Target, a large polyvalent protein-associated domain-containing protein from Coriobacteriia: MRHFFMEIDGMTVTYGDIVKGRLCDTVPYYVERDDGEGDFDFAQGSLPTCTPAKSKGFAESELWDIESFMRDNMHNIYDQIRGEGAWA

Starting antibody Fv (each chain numbered sequentially; H: marks heavy, L: light, and target residues have no prefix): VH: EVQLVQSGAEVKKPGESLKISCKGSGYTFTDYFIGWVRQMPGKGLEWMGYIVPQYSSIRYSEKFKVQVTISADKSISTAYLQWSSLKASDTAMYYCARSGLGYYSVGDFAVWGQGTLVTVSS VL: DIVMTQTPLSLSVTPGQPASISCRSSQSLVFAGEDKDLHWYLQKPGQSPQLLIYEVSNRFSGVPDRFSGSGSGTDFTLKISRVEAEDVGVYYCMQTFQLRHTFGQGTKVEIK

This is the structural model for those sequences.
């Protein structure tokens, strides 16, 4: 199930359910932005790594900003997944 | 009881403005987002857009992006759909719907309003 | 935008017989090896739409077990094992793979 996290600078950030792993759990994330042409730009990756693994339409500097945003906010995403009140 | 209650039917003339409402109750309004769906007479459902009331984040279908304005007032748990200048082609039923299967889940509209019939005629 | 195409657009069924509705997307809805961004709605005559099946195959609360969903990639199916009079209405699929969601055209189901 995909969940909304935040919209910033025209980008909508969503995340999926926890994926259980042998060494650690991961959470997929998705960033989507309207390209103004009837399509969209996207970037996707996982927490806790944060670095986008796949993308279309984002510049390299924008991908760095996305990674930094995800790193700064991953604790809020984990709190939202594992409990309530992160969004009070 | 989780409910979405929409404002009543409207009969308008072309060129007039209109704002219809969708009031949520029985849940924390800012924990979910509200989508708007159009159904023209005898036609299917068309997704128009959504708002995330906590952040006033809005996404429109490309078709509706310049035709309507979506907004919300979280202090009264109400979302809005608004036209600045109605056209006869805006005659339709308009539904609001809330995501409902998980915290801030996307697109799984489990709760629907009763609909607002908008008739635009000269 | 992703185009959702339903077939048939109209279906007339003898009570107690099965029905099957196809929904096809213009692009794959697979994410991370899974399909979860496809939902089914029923709009009964004179009513608001109601959620029927979510995430391809999960019945929403209160939905009878004669309804089942399946599919992957671009091809999805809603089945009704034994159609009853209360199942009359228009069935819609909807994709949520893109944040700009799209409905199929609808399939009208009638009893003959």
């Amino acid at each position: 199930m995909r969940h909304f996290f935040m919209e910033i600078d025209g980008m909508t950030v969503t995340y999926g359910d926890i994926v259980k792993g042998r060494l650690c759990d991961t959470v997929p994330y998705y960033v989507e932005r309207d390209d103004g042409e009837g399509d969209f730009d996207f970037a996707q990756g996982s927490l806790p790594t944060c670095t986008p693994a796949k993308s279309k339409g984002f510049a390299e500097s924008e991908l760095w900003d996305i990674e930094s945003f995800m790193r700064d906010n991953m604790h809020n995403i984990y709190d939202q997944i594992r409990g309530e009140g992160a969004w009070a | 009881e989780v409910q979405l209650v929409q404002s009543g039917a409207e009969v308008k003339k072309p060129g007039e403005s209109l704002k219809i409402s969708c009031k949520g109750s029985g849940y924390t309004f800012t924990d979910y987002f509200i989508g708007w769906v159009r159904q023209m007479p005898g036609k299917g459902l068309e997704w128009m857009g959504y708002i995330v009331p906590q952040y006033s984040s809005i996404r429109y279908s490309e078709k509706f992006k310049v035709q309507v304005t979506i907004s919300a007032d979280k202090s009264i748990s109400t979302a809005y759909l608004q036209w600045s200048s109605l056209k006869a082609s805006d005659t339709a039923m308009y539904y609001c719907a809330r995501s409902g299967l998980g915290y801030y889940s996307v697109g799984d509209f489990a709760v629907w309003g009763q609909g607002t019939l908008v008739t635009v005629s000269s | 935008d992703i185009v959702m195409t339903q077939t048939p657009l109209s279906l007339s069924v003898t009570p107690g017989q099965p029905a099957s509705i196809s929904c096809r997307s213009s692009q794959s809805l697979v994410f991370a090896g899974e399909d979860k961004d496809l939902h089914w709605y029923l709009q009964k005559p004179g009513q608001s739409p109601q959620l029927l099946i979510y995430e391809v195959s999960n019945r929403f609360s209160g939905v009878p077990d004669r309804f089942s969903g399946s599919g992957s990639g671009t091809d999805f199916t809603l089945k009704i094992s034994r159609v009853e009079a209360e199942d009359v209405g228009v069935y819609y699929c909807m994709q949520t793979f893109q944040l700009r969601h799209t409905f199929g055209q609808g399939t009208k189901v009638e009893i003959k």

All structures and binding changes here were predicted by computation, and none was measured.

## Variant 1

H:S57->R, L:Q98->V and L:R100->Y were combined. The CDR-H2 serine had grazed F4 and E7. In CDR-L3, L:Q98 had rested on F40, while L:R100 had salt-bridged D34 and hydrogen-bonded to the D39 backbone. Predicted binding was reduced relative to the parent sequence, here the starting Fv. No reliable pose emerged, but losing the charge facing D34 may have contributed.

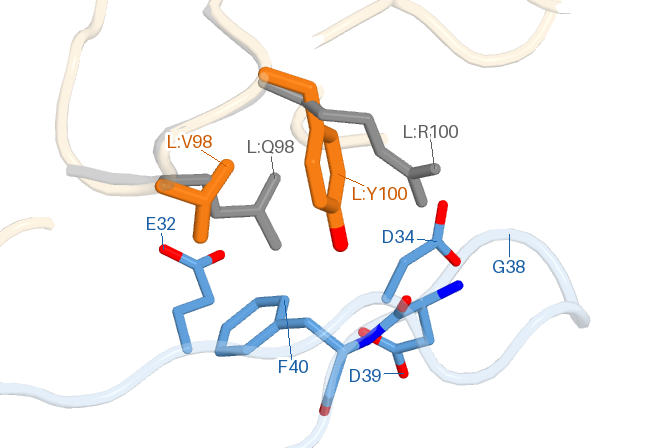
L:R100->Y and L:Q98->V overlaid on the parent pose near D34, D39 and F40, with old side chains gray, new ones orange and target residues blue. In every panel, a dashed line is a polar contact in that particular model; a bond that most other predictions lack is treated as absent in the text.

## Variant 2

H:S57->G and L:R100->L revisited the positions facing F4 and D34, alongside H:Y104->F in CDR-H3, where the backbone had paired with that of F4. The calculation disfavored the set and could not place it confidently. Phenylalanine can keep a backbone bond, so suspicion fell more on the missing arginine or the flexible glycine.

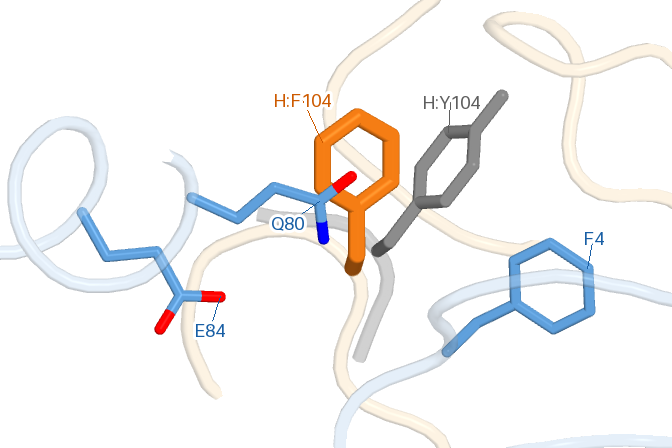
H:Y104->F near F4, Q80 and E84.

## Variant 3

H:V52->W enlarged a CDR-H2 residue lacking steady contacts, and L:E55->L replaced a CDR-L2 glutamate that had touched M1 and hydrogen-bonded to its backbone. Predicted binding dropped. With the pose uncertain, crowding by tryptophan and loss of that bond both remained possible causes.

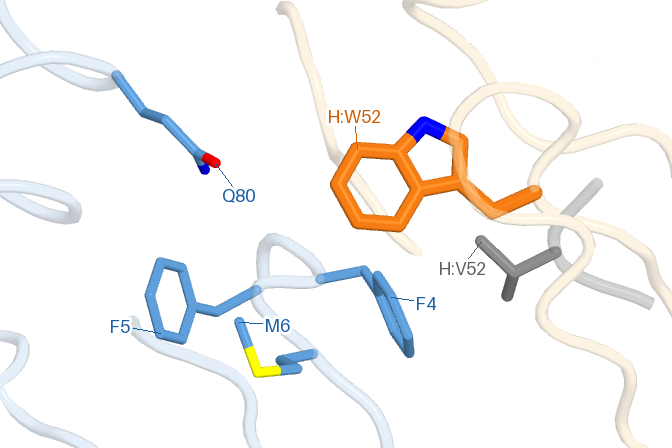
H:V52->W near F4, F5 and Q80.

## Variant 4

H:F33->L in CDR-H1 accompanied H:V106->I and H:D108->F in CDR-H3. H:F33 had made no steady contact, H:V106 had paired backbones with R2 and touched target H3, and H:D108 had grazed M1. Predicted binding improved, and this became the parent sequence.

H:I106 kept the backbone bond and reached F4, H:F108 lay against M1, and H:L33 had no steady partner. H:R59 also gained a salt bridge to D34. Better nonpolar coverage of the target's N-terminal stretch probably helped, though no mutation was isolated.

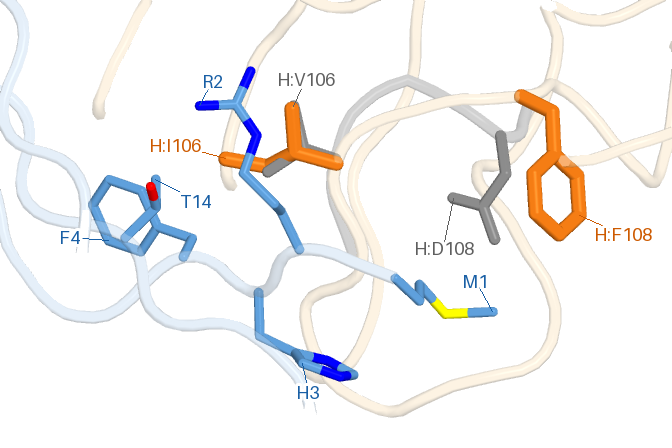
H:V106->I and H:D108->F beside target M1, R2, H3 and F4.

## Variant 5

L:F97->M changed a CDR-L3 residue whose backbone had hydrogen-bonded to R2. The calculation favored it, and it was carried forward. That bond persisted, while H:S57 gained contact with E7, H:K65 with D34 and H:Y103 with W87. The methionine's own contacts did not explain the gain.

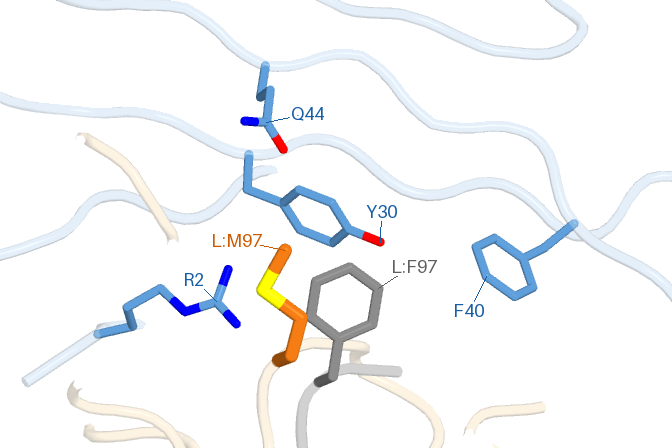
L:F97->M near R2, Y30 and F40.

## Variant 6

CDR-H3 received H:G102->D, H:Y103->S and H:S105->R. H:G102 had grazed M1 and H:S105 had rested on it, while H:Y103 had lain along Q80, E84 and W87 and hydrogen-bonded to target H3 and Q80. Predicted binding was greatly reduced. H:R105 gained a salt bridge to D17, but H:D102 and H:S103 only brushed target H3. Losing the aromatic ring plausibly outweighed the new charge pair.

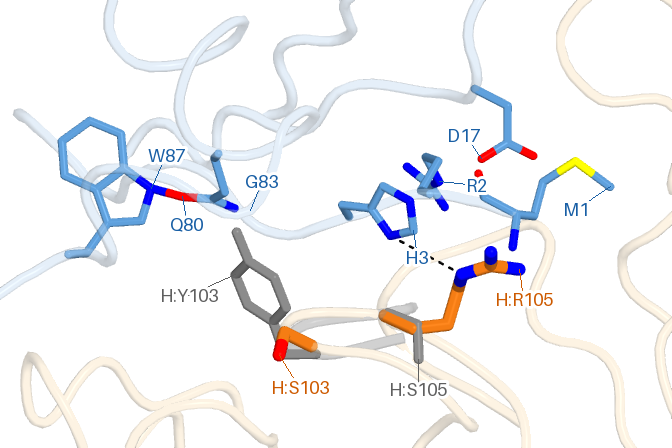
H:Y103->S and H:S105->R among target M1, H3, D17, Q80 and W87.

## Variant 7

H:R59->N shortened a CDR-H2 residue that had hydrogen-bonded to T12 and salt-bridged E32 and D34. It was strongly disfavored by the calculation. Asparagine scarcely reached T12, suggesting that this acidic patch needed a long, positive side chain.

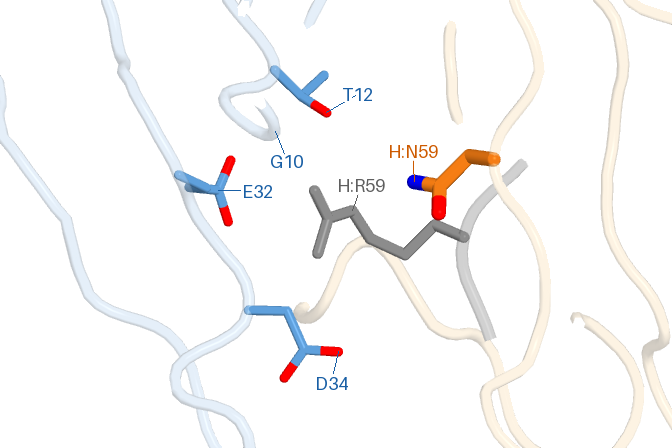
H:R59->N near T12, E32 and D34.

## Variant 8

H:S57->Y and L:Q98->W introduced aromatics where serine had touched F4 and E7, and glutamine F40. Predicted binding fell sharply, and no dependable pose was found. Either ring may have been too large for its site.

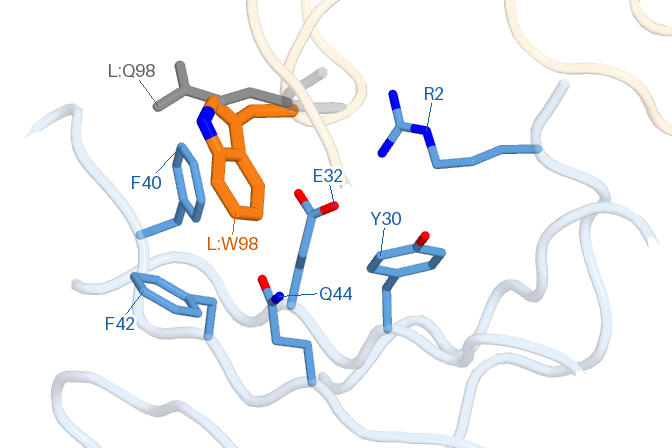
L:Q98->W near Y30, F40 and F42.

## Variant 9

H:G102->D and H:Y104->F, at positions facing M1 and F4, joined L:F31->L in CDR-L1, whose ring had covered R2, P28, Y30 and Q44. Predicted binding was essentially unchanged, and the parent sequence stayed. H:F104 kept the backbone bond to F4, L:L31 still touched R2 and Y30, and H:D102 remained peripheral. The retained contacts apparently sufficed.

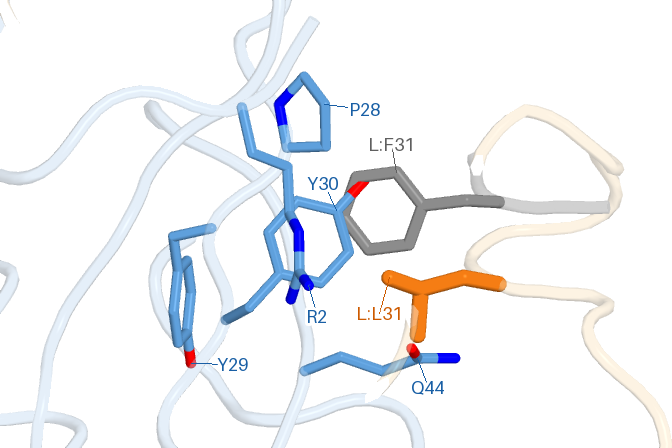
L:F31->L near R2, P28, Y30 and Q44.

## Variant 10

H:V52->L lengthened a side chain that by now rested on F4. The calculation disfavored it. Leucine still touched F4, but H:S57 lost E7, H:I106 lost target H3 and L:R100 lost D39. Extra bulk may have nudged the interface, consistent with the earlier variant carrying tryptophan here.

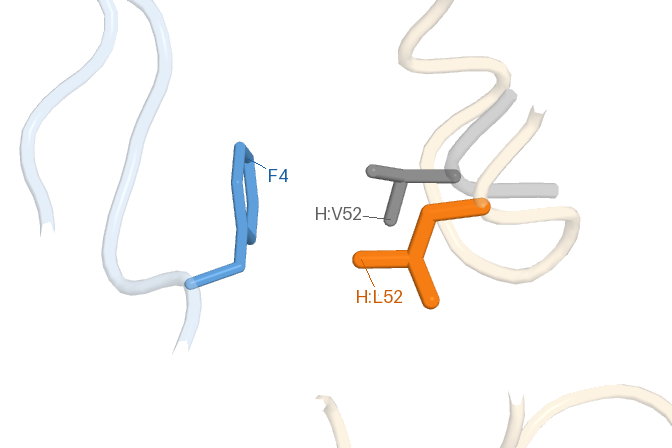
H:V52->L beside F4.

## Variant 11

H:L101->I altered a CDR-H3 residue lying against M1. Predicted binding stayed about level, and the mutation was not kept. Isoleucine made the same contact, so either branching pattern seemed acceptable.

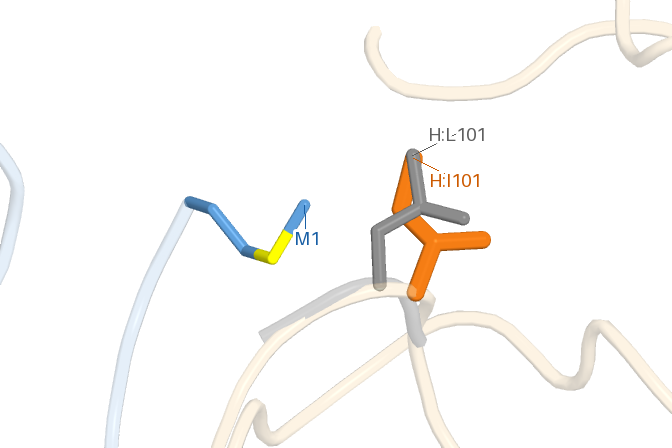
H:L101->I beside M1.

## Variant 12

L:T96->E and L:M97->T changed CDR-L3 neighbors whose backbones had hydrogen-bonded to R2. A large reduction in predicted binding followed, without a trustworthy pose. The new side chains may have distorted the loop that presented those backbone groups.

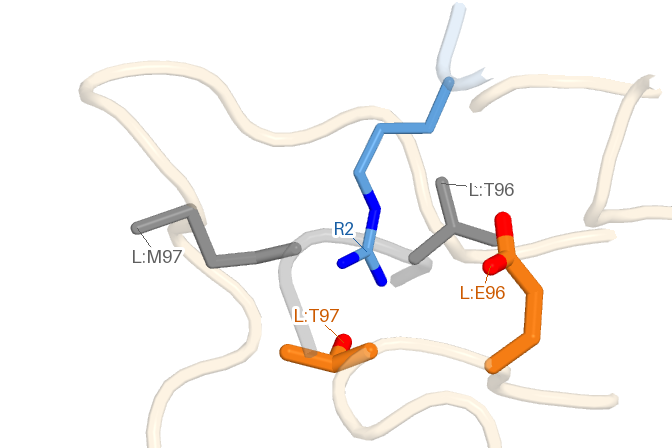
L:T96->E and L:M97->T beside R2.

## Variant 13

L:D37->W replaced a CDR-L1 aspartate that had salt-bridged R2. The calculation strongly disfavored it. Tryptophan lay against R2 instead, apparently a poor substitute for a complementary charge.

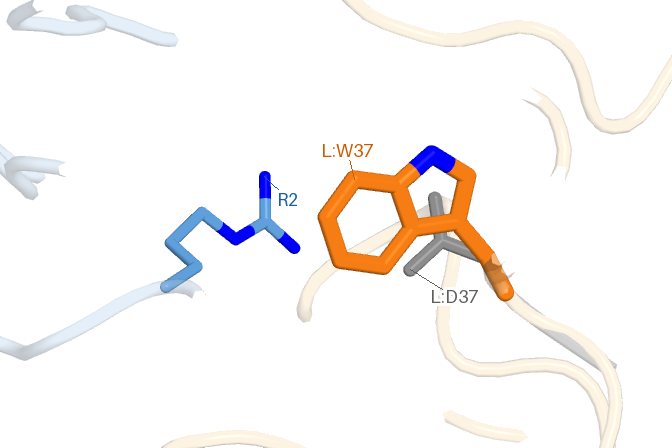
L:D37->W beside R2, with the parent overlaid on the variant's pose.

## Variant 14

L:L99->K put a charge in CDR-L3, where leucine had nestled against T12, Y30 and E32 and bonded to E32 through its backbone. Predicted binding was much reduced, and the pose was unresolved. Despite the nearby glutamate, this site probably needed nonpolar packing.

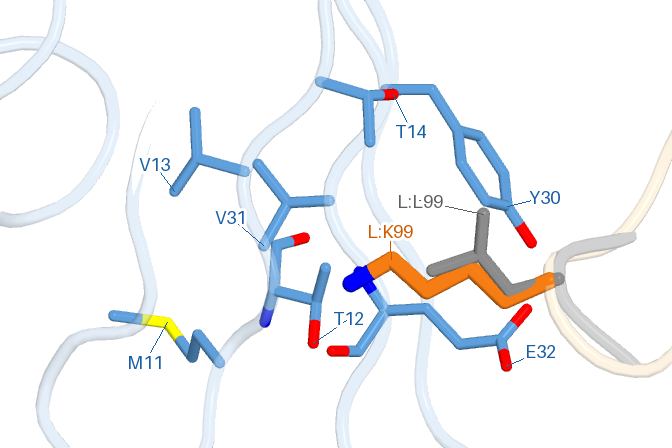
L:L99->K overlaid on the parent pose near T12, Y30 and E32.

## Variant 15

H:L33->F restored the original residue where leucine had grazed F4, and L:K36->N replaced the CDR-L1 lysine salt-bridged to D17. The pair was heavily disfavored by the calculation. H:F33 pressed on F4, L:N36 had no steady partner, and heavy-chain salt bridges to E32 and D34 disappeared. The lost charge, the returning ring or both could have been responsible.

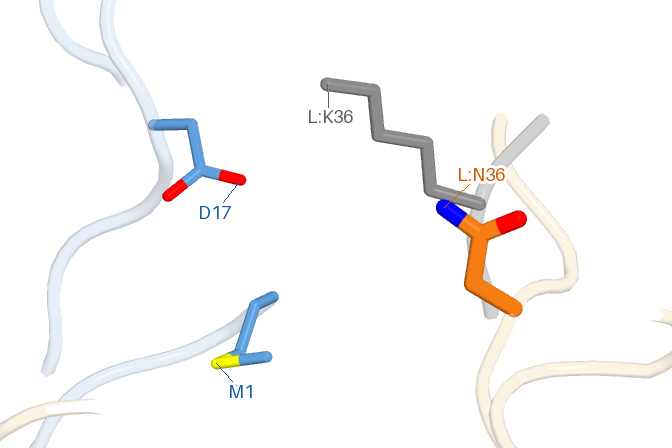
L:K36->N near M1 and D17.

## Variant 16

H:D31->W changed a CDR-H1 residue touching W87. H:I106->Q replaced one that had paired backbones with R2 and sat against target H3, F4 and T14. Predicted binding declined steeply. No pose was reliable, but a buried polar amide or an oversized tryptophan could explain the result.

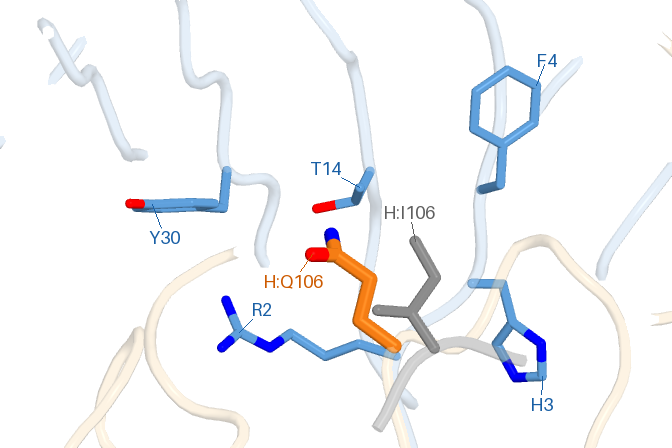
H:I106->Q overlaid on the parent pose near R2, F4 and T14.

## Variant 17

H:D31->N and H:S105->M changed residues resting on W87 and M1, respectively. Predicted binding improved, and both entered the parent sequence.

The pose shifted, with H:M105 covering M1 and target H3 while H:N31 only brushed W87. H:Y55 and H:Y104 gained contact with Q80, and H:R59 exchanged its E32 salt bridge for one with E7. Methionine's larger nonpolar surface may have helped, although its effect could not be separated from the asparagine's.

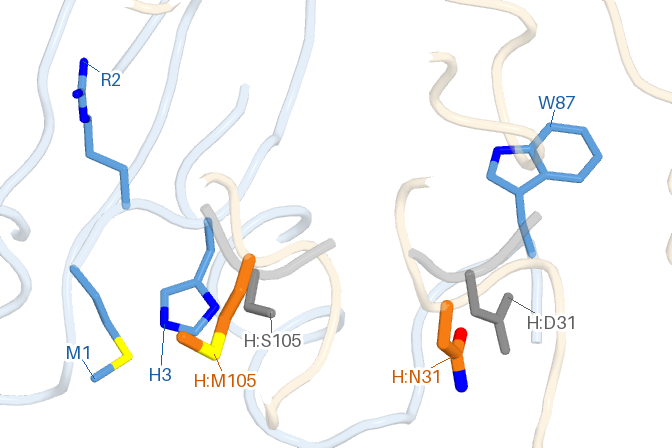
H:S105->M and H:D31->N near target M1, H3 and W87.

## Variant 18

CDR-H2 received H:Q54->K and H:I58->Q. H:Q54 had touched W87 and hydrogen-bonded to its backbone, while H:I58 had grazed E7. The calculation favored the pair, which was kept. H:K54 merely brushed Q80 and H:Q58 had no steady partner, so local contacts did not explain the gain. Farther away, L:L99 and L:R100 gained packing against F40.

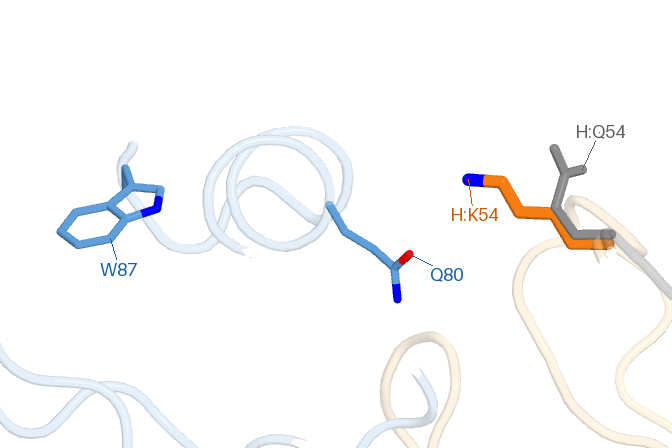
H:Q54->K near Q80 and W87.

## What the predictions favor

Variant 18 was the best design, with predicted binding far above that of the starting Fv. It carried H:D31->N, H:F33->L, H:Q54->K, H:I58->Q, H:S105->M, H:V106->I, H:D108->F and L:F97->M.

Final sequence: VH: EVQLVQSGAEVKKPGESLKISCKGSGYTFTNYLIGWVRQMPGKGLEWMGYIVPKYSSQRYSEKFKVQVTISADKSISTAYLQWSSLKASDTAMYYCARSGLGYYMIGFFAVWGQGTLVTVSS VL: DIVMTQTPLSLSVTPGQPASISCRSSQSLVFAGEDKDLHWYLQKPGQSPQLLIYEVSNRFSGVPDRFSGSGSGTDFTLKISRVEAEDVGVYYCMQTMQLRHTFGQGTKVEIK

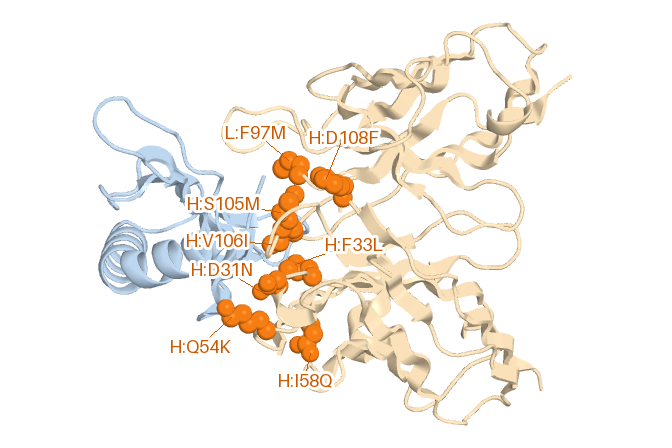
The final complex, with the target pale blue, the binder pale orange and mutated side chains as orange spheres.

The predictions favored a binder that gripped the target's N-terminal stretch through backbone hydrogen bonds from H:Y103, H:Y104, H:I106, L:T96 and L:M97. Around these, the preferred designs had aromatics at H:103 and H:104, which also reached the helix bearing Q80 and E84, and nonpolar side chains at H:105 and H:106. On the target's sheet, they placed hydrophobic L:31 and L:99 against the surface around T12, Y30 and F40, with arginines at H:59 and L:100 facing acidic residues.

The calculation argued against enlarging H:V52, charging L:L99, shortening H:R59 or replacing L:D37 with tryptophan, although the L:D37 salt bridge was not among the final contacts. Less certainly, because the mutations came in combinations, it also disfavored large rings at H:57 or L:98, a small residue at H:103, a polar one at H:106, and loss of the positive charge at L:36 or L:100.